Biochemist: The target is a barstar (barnase inhibitor) domain-containing protein from Streptomyces.

Target sequence: MTEHVLTLDLDGVTDKADLMDRCARHLELSDRFARNWDALAESLTGLPDGPESGPVLVVVRNWRRYAGARPEEWEIAQEVFASAADRTPALSVVLALGGSS

Starting nanobody, numbered sequentially along the chain: QLQLVESGGGLVQAGGSLRLSCTASGSNLVMGWFRQGPGKEREFVAVITASGSSSYYVDSVKGRFTISRDNAKNTLYLQMNSLKSEDTAVYYCAALRNSQALLYYWGKGTRVTVSS

Computed backbone of the complex, before any changes:
Amino acid sequence: MTEHVLTLDLDGVTDKADLMDRCARHLELSDRFARNWDALAESLTGLPDGPESGPVLVVVRNWRRYAGARPEEWEIAQEVFASAADRTPALSVVLALGGSS
Amino acid sequence: QLQLVESGGGLVQAGGSLRLSCTASGSNLVMGWFRQGPGKEREFVAVITASGSSSYYVDSVKGRFTISRDNAKNTLYLQMNSLKSEDTAVYYCAALRNSQALLYYWGKGTRVTVSS
Repeated sequence: MTEHVLTLDLDGVTDKADLMDRCARHLELSDRFARNWDALAESLTGLPDGPESGPVLVVVRNWRRYAGARPEEWEIAQEVFASAADRTPALSVVLALGGSS
Repeated sequence: QLQLVESGGGLVQAGGSLRLSCTASGSNLVMGWFRQGPGKEREFVAVITASGSSSYYVDSVKGRFTISRDNAKNTLYLQMNSLKSEDTAVYYCAALRNSQALLYYWGKGTRVTVSS
């Protein structure tokens, strides 16, 4: 069984539009991704069914600037990630705290 | 309730090695190591999948630190080689809570001091 690690690097992200673009690029979401919270939630649940099917661990890093700039949006983003992982046993999401990496 | 017990911290000279251990009271968990240096915020070090098949490291420790696990013993390891003074920190074992992937259970930490 092959488990895959994906990195969601939020360096430079300061608003929801930036976040959605970064998610689309780093998680290789479809060109038809609608770039809203509901679409992100559904896209996350589908990650284990992607081209390299199997369990997925998403490591979210460099998120502190976004969290500081848009704390209410960041709260929503965290809920979207947590809910997707809760609904999807093959998906795990880790927030990388602190540091430059 | 999940319990995490770290061990293996200590004082070591730069260039030296230490191996940290963390025994978990539960199984089938994504686990990792975080650290907090003097005057700094807690930061990510490494994470390993529940099966142990895949891992990810912060760039500053890549090639020097190795995360591993022994699922028969519910034990997480961090092998730290080529230690530098900037690796001085309290190291925390962490595990993801069931059903809430962004919430961690934390150990109490083990102190690593790297002297020059």

Every structure here, and every gain, loss or lack of change, is computed rather than measured.

If Ser54→Leu and Tyr104→Lys go into the binder, is the complex more or less stable?

Structural biologist: More stable, by prediction, so this becomes the running best. Ser54's hydrogen bond to the target's Glu3 backbone gives way to Leu54 packing against target His4, Val5, Pro55, Val56 and Leu57, a largely nonpolar patch. Lys104 loses the tyrosine's contacts with target Val94 and Leu95. The new packing plausibly outweighs the losses, though the swaps come together.

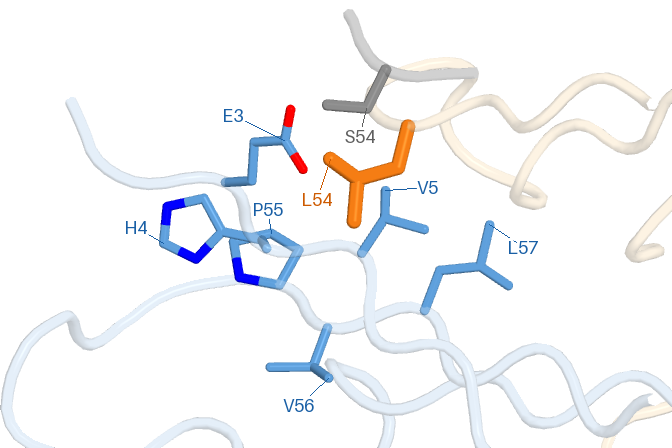
Ser54→Leu beside target His4, Val5 and Leu57, with the old side chain gray, the new one orange and target residues blue. In every panel, a dashed line is a polar contact in that particular model; a bond that most other predictions lack is treated as absent in the text.

Biochemist: Which way do Thr49→Ser, Asn98→Arg and Ala101→Pro shift predicted affinity?

Structural biologist: Downward, so they are dropped. Ser49 loses threonine's contact with target Leu57, perhaps for want of a methyl group. Arg98 leaves target Ala85 and Asp86 for Pro89, while Pro101 reaches target Phe81 and Val93. No single swap can be blamed.

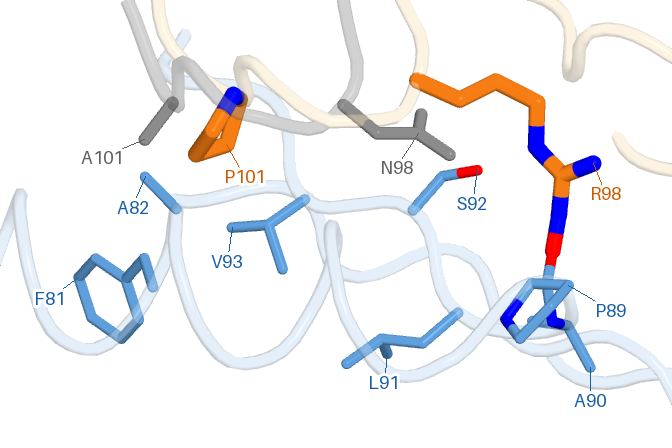
Ala101→Pro and Asn98→Arg with target Phe81, Ala82, Pro89 and Val93.

Biochemist: In the model, do Ala101→Ile and Leu102→Phe tighten or loosen the complex?

Structural biologist: Neither, and the running best stands. Ile101 trades target Ala82 for Gln78, Phe81 and Val93 and adds a backbone hydrogen bond with Leu95. Phe102 rests on target Leu95 as leucine does. The wider contact brings no clear net gain.

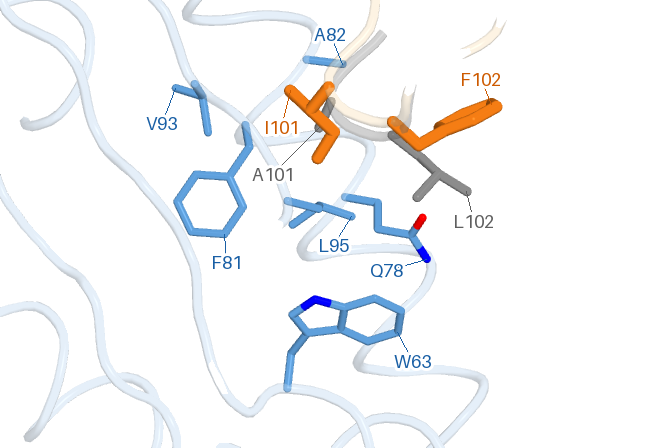
Ala101→Ile and Leu102→Phe with target Gln78, Phe81, Val93 and Leu95.

Biochemist: Is the complex more or less stable with Asn98→Arg alone?

Structural biologist: About equally stable in the prediction, so asparagine stays. Its packing against target Ala85 and Asp86 is exchanged for a salt bridge to Asp86. The cost of stripping water from the charges may cancel their attraction.

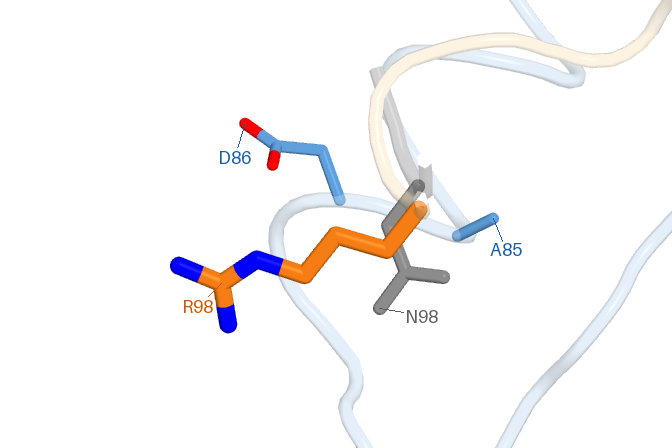
Asn98→Arg with target Ala85 and Asp86.

Biochemist: Where is affinity expected to go with Asn98→Leu and Ser99→Tyr?

Structural biologist: It likely drops, and neither is kept. Tyr99 lies against target Ala82 and Asp86, which serine only brushes, but Leu98 merely grazes target Ala85 and loses Asp86. The loss at one position may outweigh the gain next door.

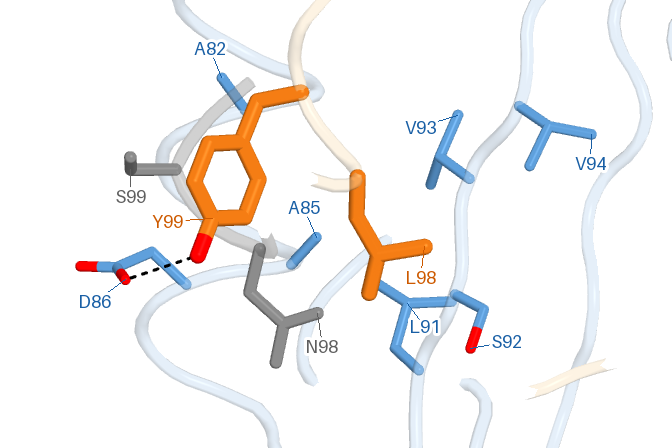
Asn98→Leu and Ser99→Tyr with target Ala82, Ala85 and Asp86.

Biochemist: Do Leu54→Asn and Ser55→Met tighten or loosen the modelled complex?

Structural biologist: They loosen it and are discarded. Asn54 hydrogen-bonds to the target's Glu3 backbone, like the original serine, but gives up leucine's nonpolar patch. Met55 finds no lasting partner. This suggests that a polar bond is a poor replacement for that packing.

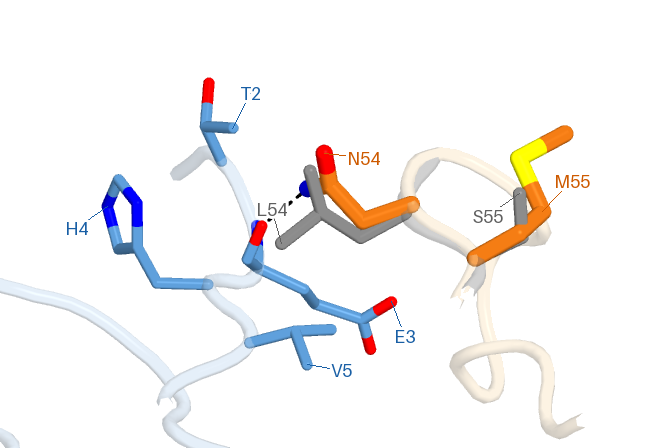
Leu54→Asn and Ser55→Met near target Glu3, His4 and Val5, with the old binder laid onto the new pose.

Biochemist: Would Leu103→Phe make the complex more or less stable?

Structural biologist: More stable, the model says, and Phe103 joins the running best. Leucine has no consistent target contact here, whereas the ring settles against target Val94. Its greater reach and broad face probably help cover this nonpolar strand residue.

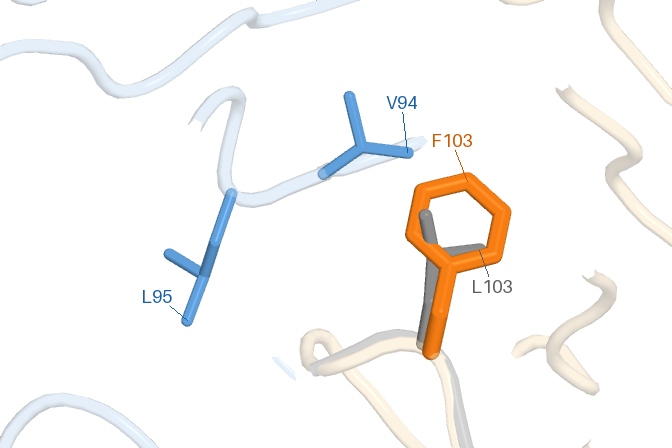
Leu103→Phe with target Val94 and Leu95.

Biochemist: In which direction do Val47→Phe and Ala101→Ile move computed affinity?

Structural biologist: Downward, leaving the running best unchanged. Phe47 extends from target Val94 to Val59 and Ala96. Ile101 keeps its hold on target Leu95 and adds Gln78, Phe81, Ala82 and Val93. These added contacts don't explain the decline.

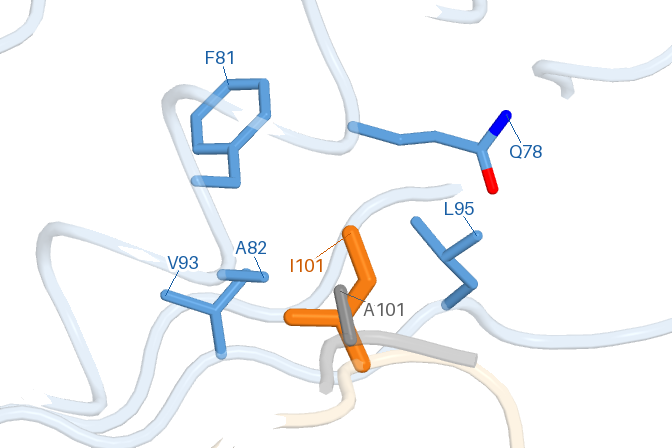
Ala101→Ile with target Gln78, Phe81, Ala82, Val93 and Leu95.

Biochemist: Does Leu54→Ala tighten or loosen the complex in the model?

Structural biologist: It loosens it greatly, so leucine stays. Alanine touches only target Glu3, leaving the patch around Val5 and Leu57. As a lone swap, this shows how much the prediction depends on Leu54, presumably because a methyl group cannot span that surface.

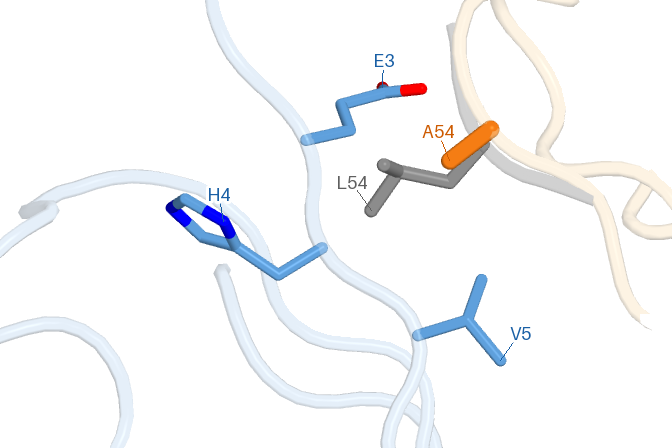
Leu54→Ala near target Glu3, His4 and Val5, with the old binder superimposed on the new pose.

Biochemist: With Ser53→Gly, Leu54→Ala and Ala101→Ile together, is the complex more or less stable?

Structural biologist: It is predicted to be less stable, and the variant is set aside. Gly53, like serine, only skims the target, and Ala54 reduces leucine's packing to glancing touches. Ile101 again reaches the target helix around Phe81, apparently without compensating. The binder's Leu96 also loses target Val94.

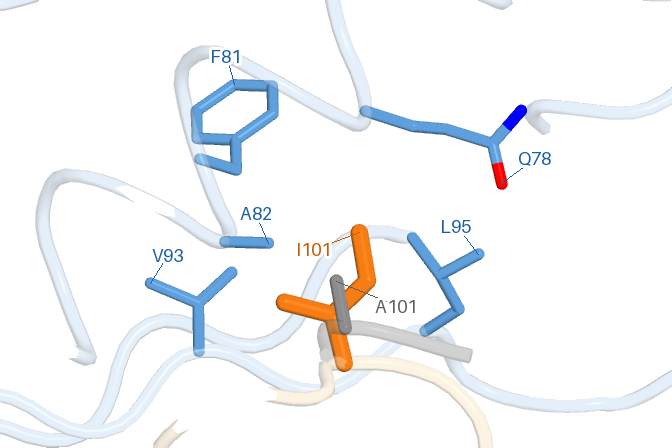
Ala101→Ile beside target Gln78, Phe81, Ala82 and Val93.

Biochemist: Which way does Val30→Gln shift predicted affinity?

Structural biologist: Downward, so valine remains. Valine lightly touches target Ser92 and Val94, while glutamine sits against Ser92 and hydrogen-bonds to it. That bond may not repay the cost of immobilizing and dehydrating a flexible polar side chain.

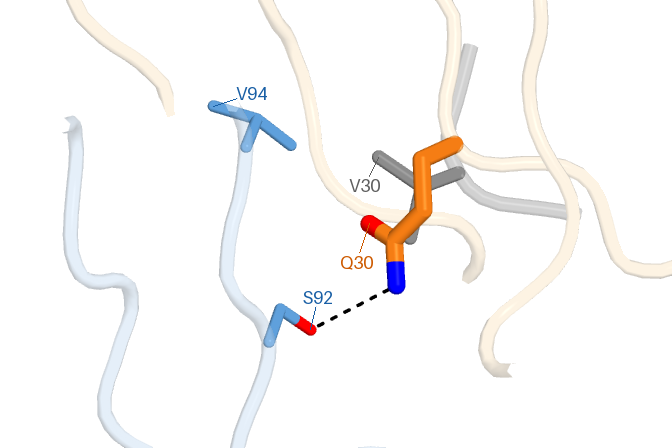
Val30→Gln with target Ser92 and Val94.

Biochemist: Do Thr49→Gln, Asn98→Val and Ala101→Phe tighten or loosen the computed complex?

Structural biologist: They loosen it substantially, and none is retained. Gln49 exchanges packing on target Leu57 for a hydrogen bond to Ser92. Val98 cannot make asparagine's hydrogen bonds to the target backbone at Ala85 and Leu91. Phe101 spreads over the target from Phe81 to Leu95, but the other losses, or its own bulk, may dominate.

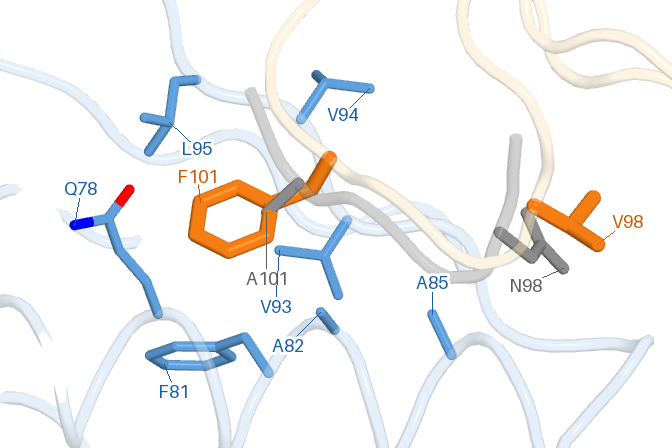
Ala101→Phe and Asn98→Val with target Phe81, Ala85, Val93 and Leu95.

Biochemist: If Leu96→Gln goes in, is the complex more or less stable?

Structural biologist: About equally stable as modelled, so the running best holds. Packing against target Val94 is replaced by a hydrogen bond to the target's Val93 backbone, and binder Asn98 gains one to target Ser92. It looks like an even trade.

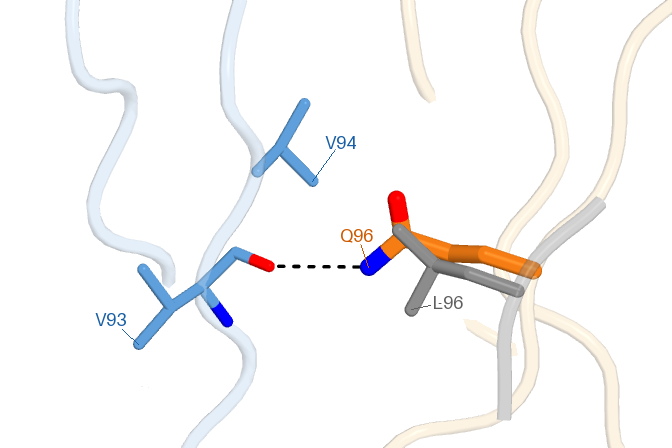
Leu96→Gln with target Val93 and Val94.

Biochemist: What direction is predicted for affinity with Leu96→Phe?

Structural biologist: It likely falls, and the swap is dropped. Both side chains lean on target Val94, so the contacts offer no explanation. A rigid ring may simply fit this space less well.

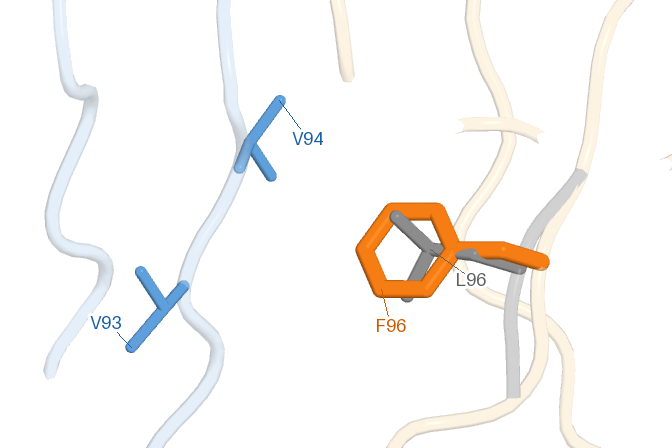
Leu96→Phe with target Val93 and Val94.

Biochemist: In the model, do Val47→Ala, Leu54→Tyr and Phe103→Tyr tighten or loosen the complex?

Structural biologist: They loosen it sharply and are not kept. The swaps alter binder residues that cover target Val94 and the patch around Val5 and Leu57. The variant cannot be placed reliably on the target, so its new contacts are unknown.

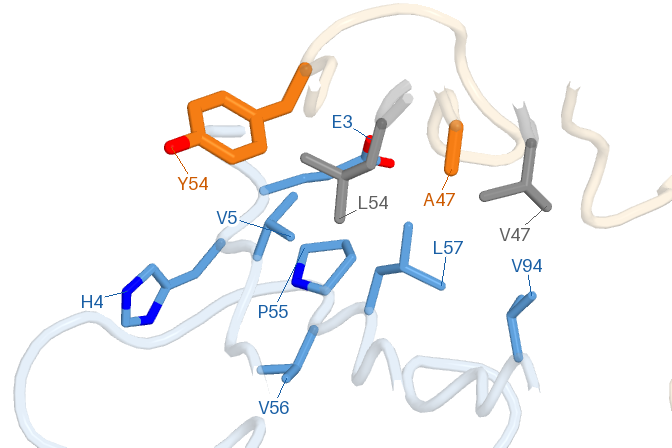
Leu54→Tyr and Val47→Ala with target Val5, Leu57 and Val94.

Biochemist: Would Val47→Phe, Leu96→Gln and Ala101→Ile leave the complex more or less stable?

Structural biologist: More stable, by prediction, and all three enter the running best. Phe47 adds target Val59 and Ala96 to valine's contact with Val94. Gln96 trades target Val94 for a bond to the Val93 backbone, and Ile101 bridges the target's helix and strand at Phe81 and Val93. Binder Glu43 and Phe44 also gain contact with target Gly98.

On the same background, Phe47 with Ile101 fares worse and Gln96 alone is neutral, so the effects depend on one another. Perhaps glutamine lets the larger side chains settle.

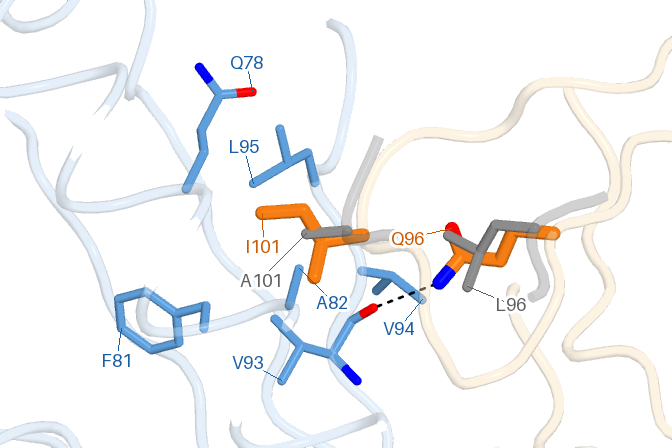
Ala101→Ile and Leu96→Gln with target Phe81, Val93, Val94 and Leu95.

Biochemist: Which way do Ala50→Pro and Leu54→Ala move expected affinity?

Structural biologist: Steeply downward, so neither carries forward. Pro50 just grazes target Ser92, and Ala54 again abandons the nonpolar patch for target Glu3. Binder Ser53 gains a hydrogen bond to that glutamate, yet the result resembles that of Leu54→Ala alone.

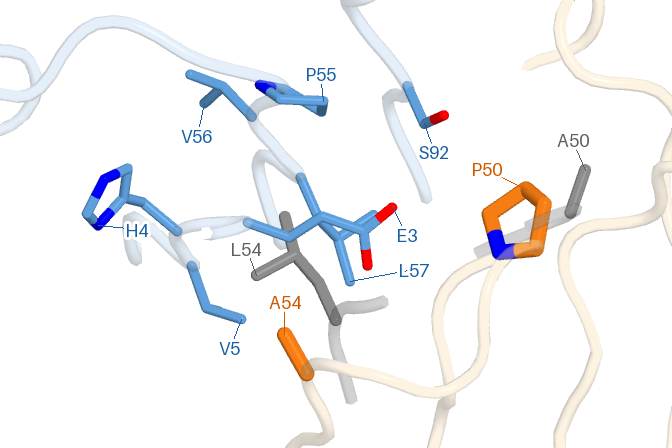
Leu54→Ala and Ala50→Pro with target Glu3, Val5, Leu57 and Ser92.

Biochemist: Do Ala50→Pro and Ser53→Gly tighten or loosen the modelled complex?

Structural biologist: They loosen it, and the running best stays. Pro50 gains a faint touch on target Ser92, and Gly53 loses one on target Pro55. Such small differences explain little, though both swaps could disturb the loop's backbone shape.

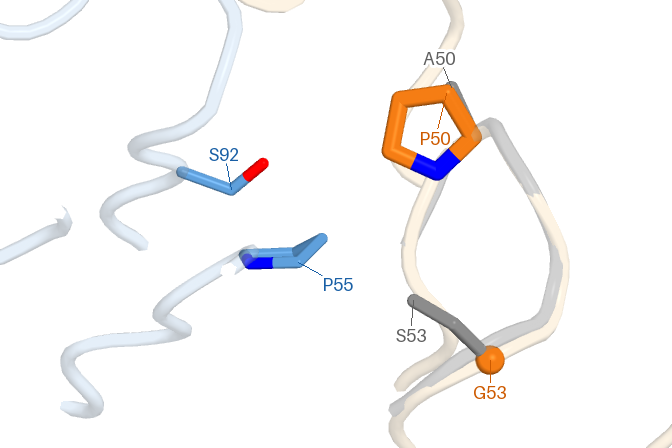
Ser53→Gly and Ala50→Pro with target Pro55 and Ser92.

Biochemist: Which design comes out best overall?

Structural biologist: The one carrying Val47→Phe, Ser54→Leu, Leu96→Gln, Ala101→Ile, Leu103→Phe and Tyr104→Lys. It is predicted to bind far better than the start, with a confidently modelled interface.

Its sequence: QLQLVESGGGLVQAGGSLRLSCTASGSNLVMGWFRQGPGKEREFVAFITASGSLSYYVDSVKGRFTISRDNAKNTLYLQMNSLKSEDTAVYYCAAQRNSQILFKYWGKGTRVTVSS

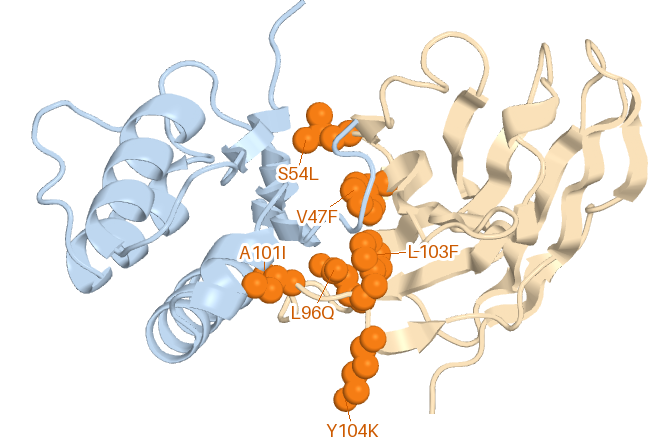
The whole final complex, with the target pale blue, the binder pale orange and side chains that differ from the start as orange spheres.

Biochemist: So what does this target want from a binder?

Structural biologist: The predictions favor nonpolar cover for its strands. The clearest cases are binder Leu54 on the target patch around Val5 and Leu57, and binder Phe103 on target Val94. An aromatic ring at binder position 47 and isoleucine at 101 extend that cover, but are favored only in combination with Gln96, which bonds to the target backbone.

Around these, the favored binder keeps Thr49 against target Leu57, Asn98 bonded to the target backbone, and a small nonpolar Val30. Its Phe34 and Phe44 meet target Leu97, its Tyr56 bonds to target Arg61, and its Glu41 pairs with target Arg64, although no variant tests those four.

Above all, the predictions argue against shrinking binder Leu54. They also disfavor phenylalanine at binder position 96, glutamine at 30 and, from combined swaps only, polar residues at 54, proline at 50 and replacing Thr49. An extra hydrogen bond or salt bridge is not enough by itself: the models favor well-fitted nonpolar packing, supported by bonds to the target backbone.